# A minibinder for a Saccharomonospora DUF1902 protein

The starting design was a helical minibinder of 77 residues, modelled against a DUF1902 domain-containing protein from Saccharomonospora.

Target sequence: MTQQIELMLRFDWGAGPFWVSVDQSISDDYSVEDITEVIAVSEVLLAEIAAWNQRYQQTFDHADPASSGIADPEKQKQWVDEGLQLARRLKYEVGPAVQVTYVPLGGQESIISA

Starting design: SAARAIFGQLSFGYFREGPSVEELLRKYREMEDDDERRAAIAELEEILADLESNPDDKRAVRLAERVRIALEILRSQ

Here is the predicted structure of the unmutated complex.
């Protein structure tokens, strides 16, 4: 029997950015350091996803958490759009057997087609 | 409780929790009830202690980090 693997790219504070479900299970989150334990992804793409994720993670304001995030709406949209492009590259690398979704921060998830 | 709703059924293992830390941050921006906030802090402190008692469990370690961030958010009042 073939396992169904679902891979989600989704930002959350102190988590992810990879979320993996097998056979419709509840997802577990994986860091860029851990994801290769379950899914093969090139080191180049992992480095780019790591940098993308860290740029948002580092906006967490420990003195004033309510102000965390990218304040400029256009820069936030650019960062979200970069995540979409990374998810498309992720889909290309993992192939047709792995469903890939992207969940834009503040938006609706979408299944990524090749 | 609010903490349980945010992080699911943490006391029985590492199930996929409900709302994310980002959702907690949005809820915190709107929270005005000090008693609700203090109750959430107390519950999350209990959850964190339980998670830290399992330092060899990789999922417990990862979830503990999310709980620490949630506590940081709630304590910033």
């Amino acid at each position: 029997m073939t396992q169904q693997i679902e891979l989600m790219l989704r930002f959350d504070w102190g988590a992810g950015p990879f979320w993996v479900s097998v056979d419709q299970s509840i997802s577990d989150d994986y860091s860029v350091e851990d994801i290769t334990e379950v899914i093969a992804v090139s080191e180049v793409l992992l480095a780019e996803i790591a940098a993308w994720n860290q740029r948002y993670q580092q906006t967490f304001d420990h003195a004033d958490p309510a102000s965390s995030g990218i304040a400029d709406p256009e820069k936030q949209k650019q960062w979200v759009d970069e995540g979409l492009q990374l998810a498309r590259r992720l889909k290309y690398e993992v192939g047709p057997a792995v469903q890939v979704t992207y969940v834009p921060l503040g938006g609706q998830e979408s299944i990524i087609s090749a | 409780s609010a903490a349980r709703a945010i992080f699911g059924q943490l006391s029985f293992g590492y199930f996929r929790e409900g709302p994310s830390v980002e959702e907690l941050l949005r809820k915190y921006r709107e929270m005005e009830d000090d008693d609700e906030r203090r109750a959430a802090i107390a519950e999350l402190e209990e959850i964190l202690a339980d998670l830290e008692s399992n330092p060899d469990d990789k999922r417990a370690v990862r979830l503990a980090e999310r709980v620490r961030i949630a506590l940081e958010i709630l304590r910033s009042q």

The binder sat mainly on its third and fifth helices. On helix 3, Val21, Glu22 and Leu25 gathered around the target loop carrying Asp12 and Trp13. Helix 5 directed Lys58, Arg59 and Arg62 at an acidic target patch of Asp28, Asp29, Asp34 and Glu37, while its Ile69, Glu72, Ile73 and Ser76 covered the target's Phe60, His62 and Pro65. From helix 2, Arg16 reached target Ile26.

Structures and outcomes alike were computer predictions, with nothing measured in a laboratory. Each candidate carried replacements in the binder and was compared with the design it was built from, the best so far, called the incumbent.

## Helix 5 and the loop before helix 3

The first candidate was R16K+R62Y+E72Q. Binder Arg16 had rested on target Ile26, Arg62 had formed salt bridges with target Asp29 and Asp34, and Glu72 had lain against target Phe60 and His62. The combination underperformed in silico and was dropped. Its position on the target could not be predicted reliably, so neither the new contacts nor the responsible replacement could be identified.

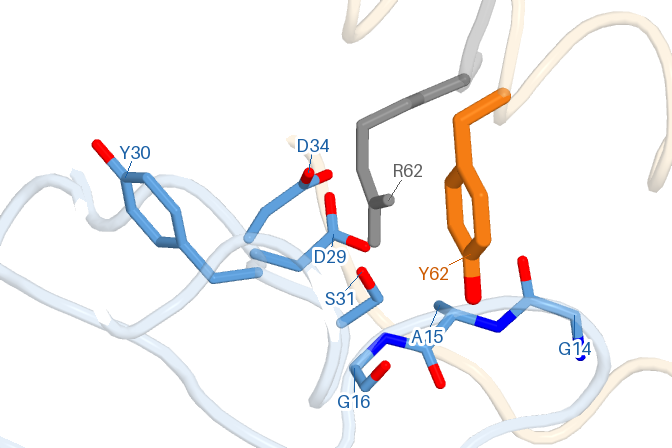
R62Y, laid onto the earlier pose near target Asp29, Tyr30 and Asp34, with the old side chain gray, the new one orange and target residues blue. Throughout, dashed lines are the polar contacts of just the one model drawn; the text goes by what most predictions agree on, which may be fewer bonds.

P19G+K58R changed a loop proline with no lasting target contact and a lysine that paired with target Asp34 and Glu37. It was predicted to boost binding and became the incumbent. Binder Gly19 only grazed target Asp12, but Arg58 bridged to the target's Asp28 and Asp34, hydrogen-bonded to its Asp29 backbone and leaned on its Tyr30. Arginine's broad, flat charged group can serve several partners at once, which may have helped, although a more flexible loop could also have contributed.

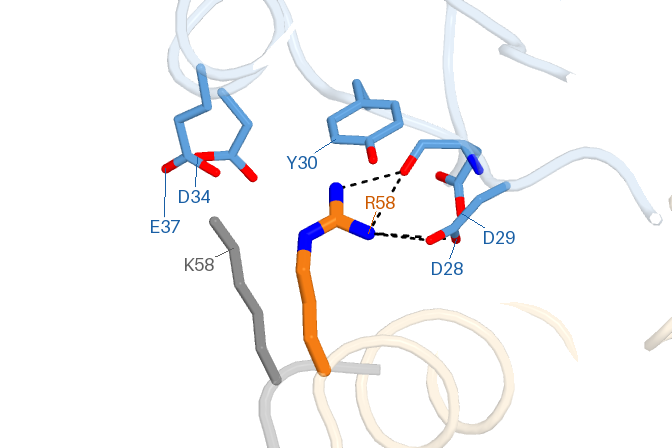
K58R beside target Asp28, Asp29, Tyr30, Asp34 and Glu37.

In G18P+D34E, binder Gly18 had made a backbone hydrogen bond to target Arg10, while binder Asp34 had no regular partner. The pair was expected to enhance affinity and was carried forward. Pro18 merely brushed the target's Arg10 and Ser27, and Glu34 stayed out of the interface, so contacts did not explain the gain. Proline may have stiffened the loop in a useful shape.

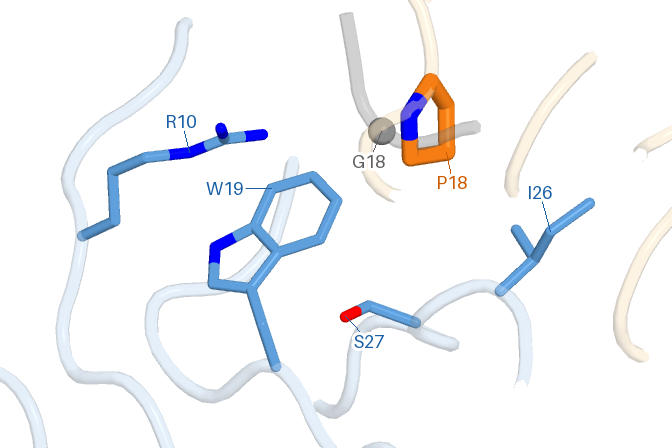
G18P near target Arg10, Trp19, Ile26 and Ser27.

## Around the target's Phe60 and Trp13

I73V shortened a binder isoleucine that lay across target Phe60 and Pro65. This candidate was expected to be a much weaker binder, and Ile73 stayed. Valine still met the target's Pro65 but no longer reached its Phe60. Nonpolar packing depends on close fit, and a single missing carbon apparently left a costly gap.

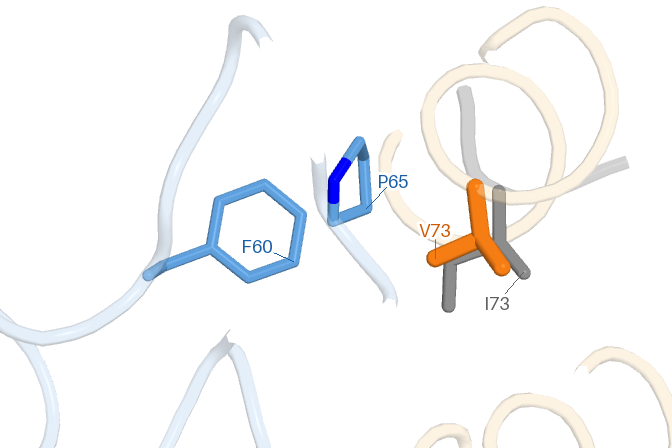
I73V with target Phe60 and Pro65.

E22K reversed the charge of a binder residue that had made a backbone hydrogen bond to target Asp12, hydrogen-bonded to target Trp13 and touched target Leu105. It was predicted to diminish binding and was set aside. Lys22 lay against the target's Trp13 and Ala66 and bonded to the backbone of its Ala66 and Ser68. A lysine side chain cannot accept a hydrogen bond from tryptophan, and its new contacts probably did not repay those it lost.

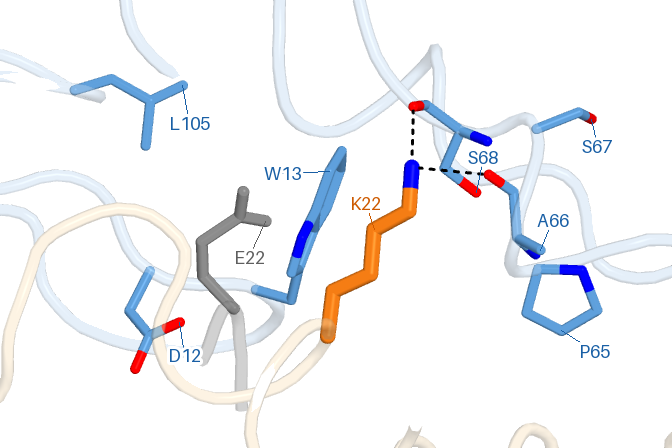
E22K among target Asp12, Trp13, Ala66, Ser68 and Leu105.

E65R reversed another charge, at a binder glutamate that had only skimmed target Gly14. It underperformed the incumbent in silico. Yet Arg65 settled against target Gly14, bonded to its backbone and formed a salt bridge with target Asp29. These additions left the decline unexplained, a reminder that more contacts need not make a better design.

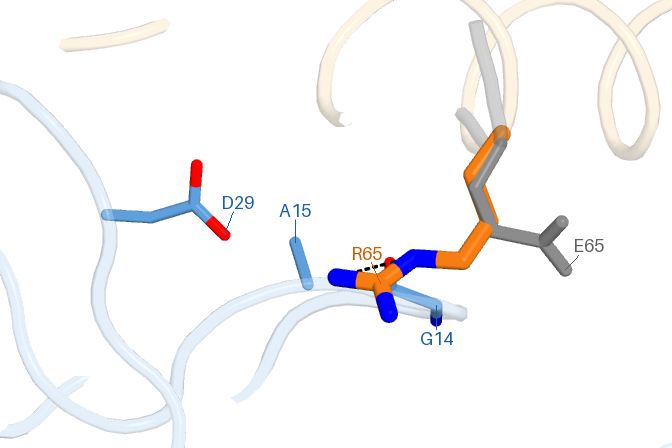
E65R near target Gly14, Ala15 and Asp29.

E22A+S76T returned to binder Glu22, the partner of target Asp12, Trp13 and Leu105, and also changed Ser76, which rested on target Pro65. The pair was expected to reduce affinity and was not kept. Ala22 hardly reached target Trp13, and Thr76 made only glancing contact with target His62 and Pro65. Both replacements of Glu22 had removed its hydrogen bonds, suggesting that these mattered, though threonine might have shared the blame here.

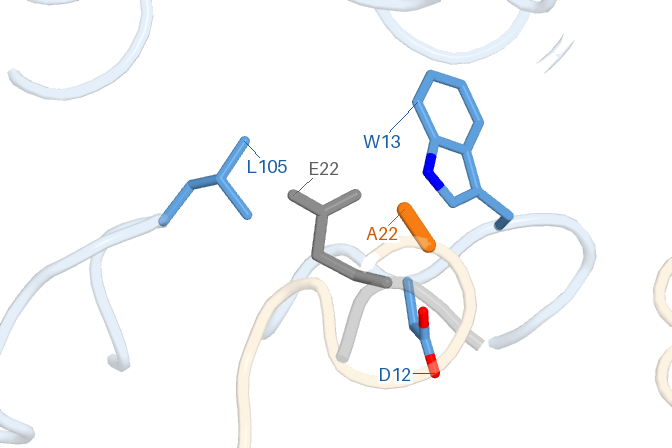
E22A with target Asp12, Trp13 and Leu105.

## Along helices 5 and 2

R59Q removed the charge from a binder arginine that had lain against target Asp28 in a salt bridge. It outperformed the incumbent in silico and took its place. Gln59 stayed against target Asp28, now through a hydrogen bond, and binder Arg62 gained contact with target Ser31. With the binder's Arg58 and Arg62 close by, a neutral donor may have eased crowding of positive charges while still satisfying the aspartate.

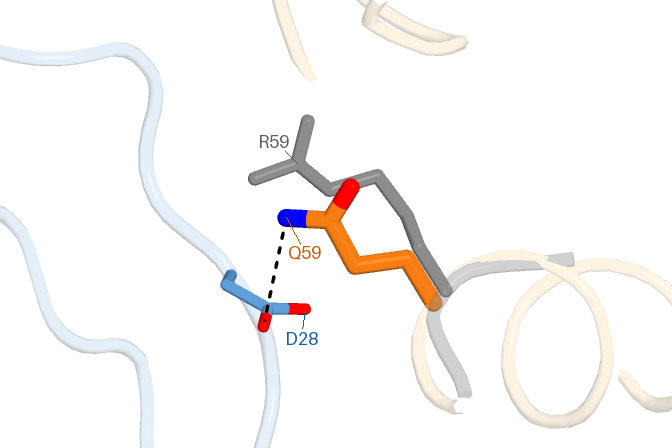
R59Q beside target Asp28.

F12E+I69V altered binder Phe12, which had no persistent target contact, and Ile69, which touched target Trp13 and Phe60. The candidate was predicted to diminish binding sharply and was discarded. Glu12 found no partner, and Val69 held only target Phe60. Binder Arg29 also traded its salt bridge with target Asp64 for hydrogen bonds to the target backbone. Reduced packing might have been responsible, or a charge replacing phenylalanine might have disturbed the binder's own fold; the two could not be separated.

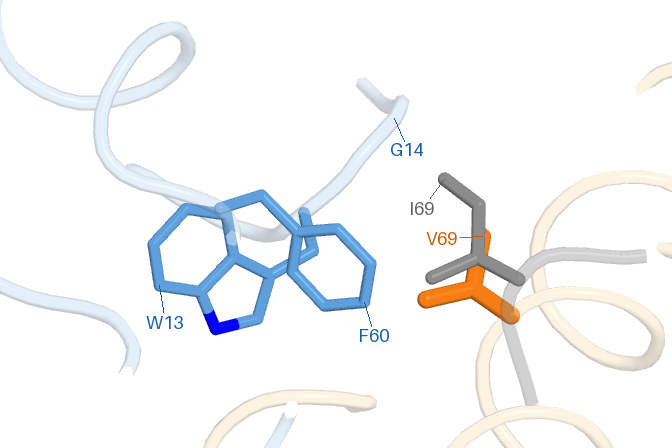
I69V near target Trp13, Gly14 and Phe60.

R58Y+S76M changed both ends of helix 5, where Arg58 had engaged the target's Asp28, Asp29, Tyr30 and Asp34, and Ser76 its Pro65. It was expected to be a far weaker binder and went no further. No dependable bound arrangement emerged. Lost charge at the acidic patch and added bulk beside target Pro65 were both plausible causes.

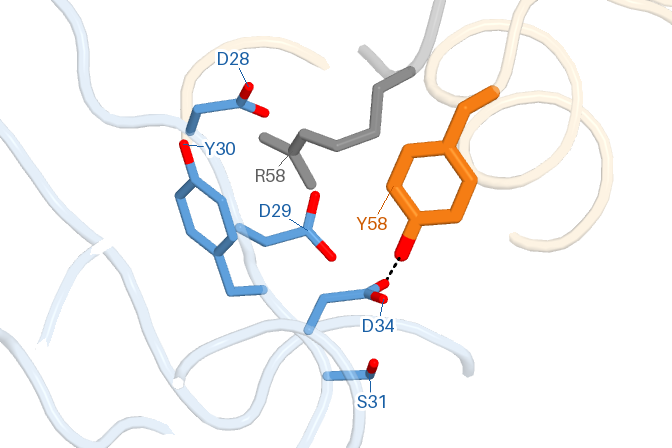
R58Y with target Asp28, Asp29, Tyr30 and Asp34.

R16Y+R66I replaced two binder arginines, which in the incumbent rested on target Ile26 and Ala15, respectively. The pair was expected to reduce affinity greatly, so both arginines remained. The binder's placement was too uncertain for contacts to be read. Removing two positive charges near an acidic surface may have hurt, as may the change in shape.

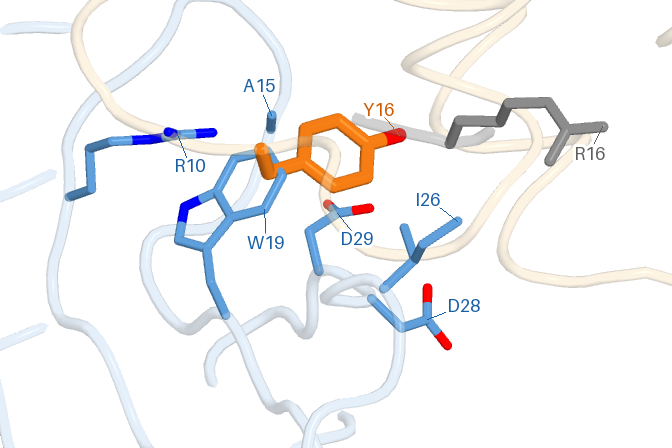
R16Y, laid onto the earlier pose, near target Trp19, Ile26, Asp28 and Asp29.

I69P put proline in place of the binder isoleucine that touched target Trp13 and Phe60. It underperformed by a wide margin in silico and was rejected. Pro69 still touched both rings, but on helix 3, Leu25, Arg26 and Arg29 lost interactions with target Pro65, Ser68 and Asp64, respectively. Proline lacks the backbone hydrogen needed within a helix, so it probably strained helix 5 and altered how the binder sat.

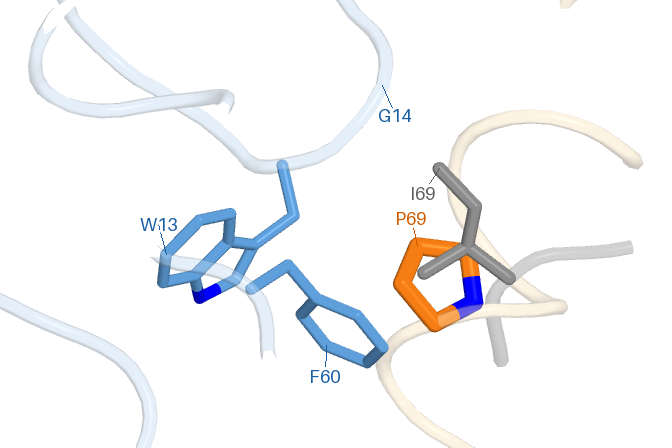
I69P beside target Trp13, Gly14 and Phe60.

Next came F15W+R58K+R66N. Binder Phe15 had just brushed target Ile26, Arg58 had bridged target Asp28 and Asp34, and Arg66 had touched target Ala15. This candidate was predicted to diminish binding severely, leaving the incumbent in place. It had no trustworthy docked structure. Restoring lysine undid part of an earlier favorable pair, but any of the three replacements could have contributed.

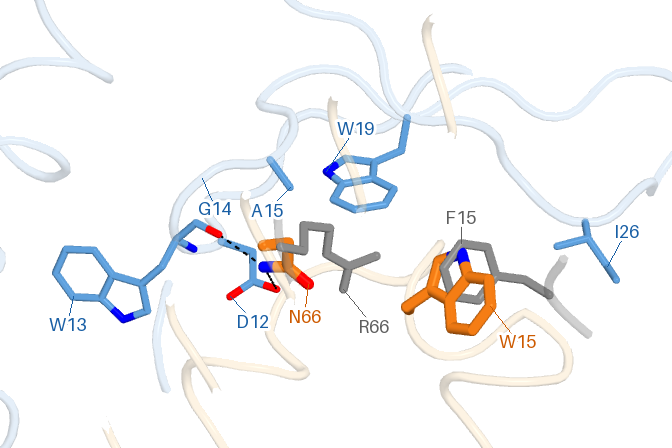
R66N and F15W near target Asp12, Ala15, Trp19 and Ile26.

R58M+E72T removed the same binder Arg58 from the acidic patch, along with Glu72, which had covered target Phe60 and hydrogen-bonded to target His62. A much weaker binder was expected, and the pair was dropped. Again the prediction could not place the binder with confidence. Methionine offers length without charge, and threonine has less reach than glutamate, so both sites may have suffered.

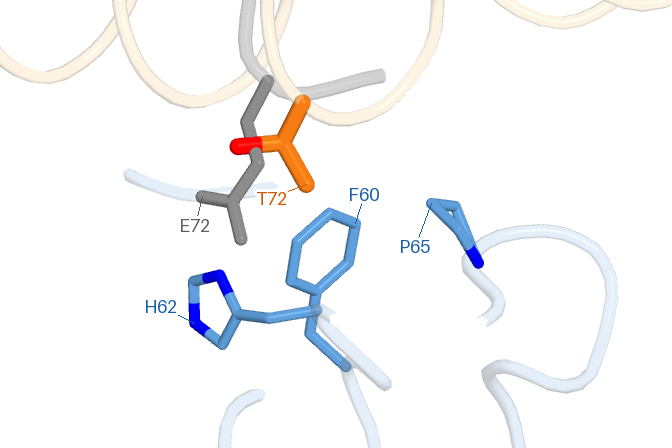
E72T with target Phe60, His62 and Pro65.

G13D+E65R+I69V changed binder Gly13, which had no consistent target contact, Glu65, which now rested on target Gly14, and Ile69, which touched target Trp13 and Phe60. Together they were expected to enhance affinity, and this candidate became the incumbent. Asp13 had no target partner, Arg65 only grazed target Gly14, and Val69 kept target Phe60 alone. Elsewhere, binder Pro18 met target Met8, and Pro18 and Gly19 gained backbone hydrogen bonds to target Arg10 and Asp12, while Arg58 let go of target Asp28, Asp29 and Tyr30.

E65R had underperformed alone, and I69V alongside F12E, so their effects appeared to depend on context. Closer seating of the loop might explain the gain, but no single replacement could be credited.

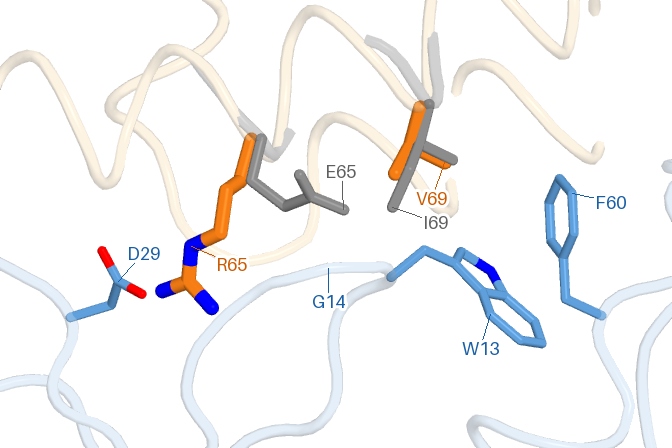
I69V and E65R near target Trp13, Gly14, Asp29 and Phe60.

## The rim and the acidic patch

R16Q changed the binder arginine that leaned on target Ile26. It was predicted to diminish binding greatly and was not adopted. Gln16 had no stable hold on the target. Binder Leu25 lost target Phe60 and Arg26 lost its bonds to the target backbone, although the binder's Arg29 and Arg58 gained contacts. Arginine's reach and charged tip may have helped position the binder, consistent with the declines in the candidates containing R16K and R16Y.

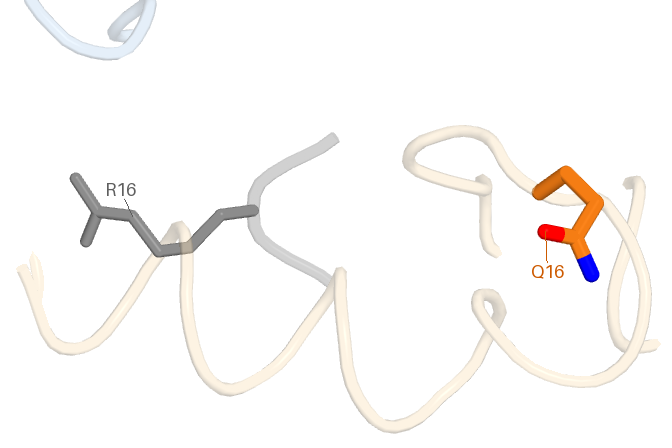
R16Q, with the old binder laid onto the new pose and no target residue near enough to draw.

R62G removed a binder side chain that had formed salt bridges with the target's Asp28 and Asp34, bonded to its Asp29 backbone and lain against its Tyr30. Predicted binding was essentially unchanged, and the incumbent stayed. Gly62 made no lasting contact, but binder Arg58 left target Glu37 for target Asp28 and Tyr30. The neighboring arginine apparently covered for the missing one.

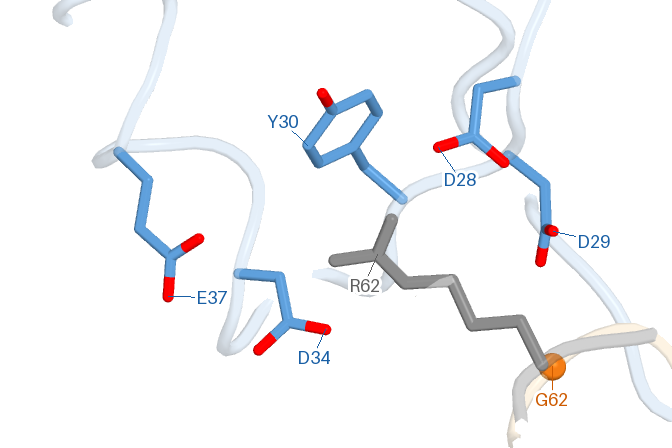
R62G with target Asp28, Asp29, Tyr30, Asp34 and Glu37.

Q9N shortened a glutamine on binder helix 1 that had no sustained target contact. It performed about as well as the incumbent in silico and was not carried forward. Asn9 also stayed clear of the target, as might be expected of a conservative replacement outside the interface.

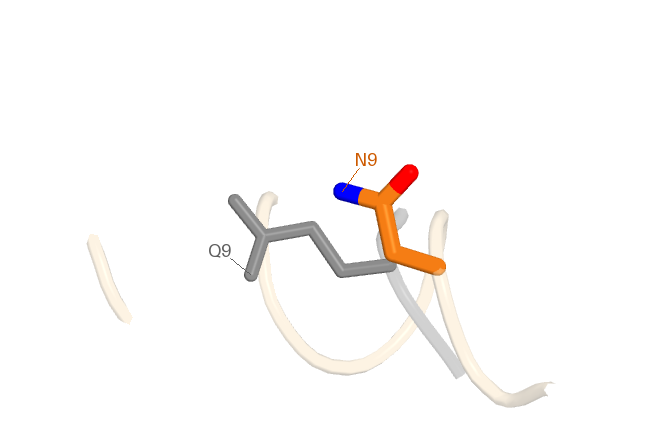
Q9N, with no target residue close enough to be shown.

## The whole interface

The best design overall carried G13D+G18P+P19G+D34E+K58R+R59Q+E65R+I69V. It was expected to be a far stronger binder than the starting design, and its interface was predicted with confidence.

Final design: SAARAIFGQLSFDYFREPGSVEELLRKYREMEDEDERRAAIAELEEILADLESNPDDRQAVRLARRVRVALEILRSQ

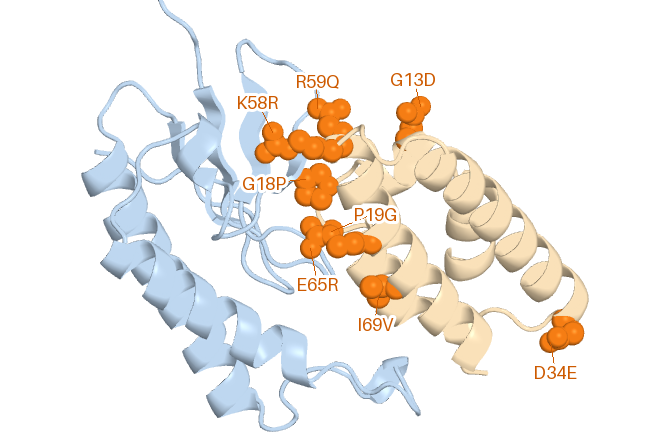
The final complex, with the target pale blue, the binder pale orange and side chains that differ from the start as orange spheres.

The predictions favored close nonpolar cover of the target's Trp13, Phe60 and Pro65, supplied by the binder's Val21, Leu25, Val69 and Ile73. Binder position 73 needed isoleucine's reach, whereas position 69 accepted valine in one combination. Around this core, they favored arginine at binder position 16 against target Ile26, glutamate at 22 to hydrogen-bond with target Trp13, and a Pro18–Gly19 loop whose backbone met target Arg10 and Asp12. Binder Glu72 remained paired with target His62, though it was never tested alone.

At the acidic patch, the predictions favored arginine at binder position 58, judging only from combined replacements, and neutral glutamine at 59. More positive charge was not automatically better, and the well-connected binder Arg62 was dispensable with Arg58 present. They argued against proline within helix 5, shortening the binder's Ile73 or Arg16, and giving up the hydrogen bonds of its Glu22.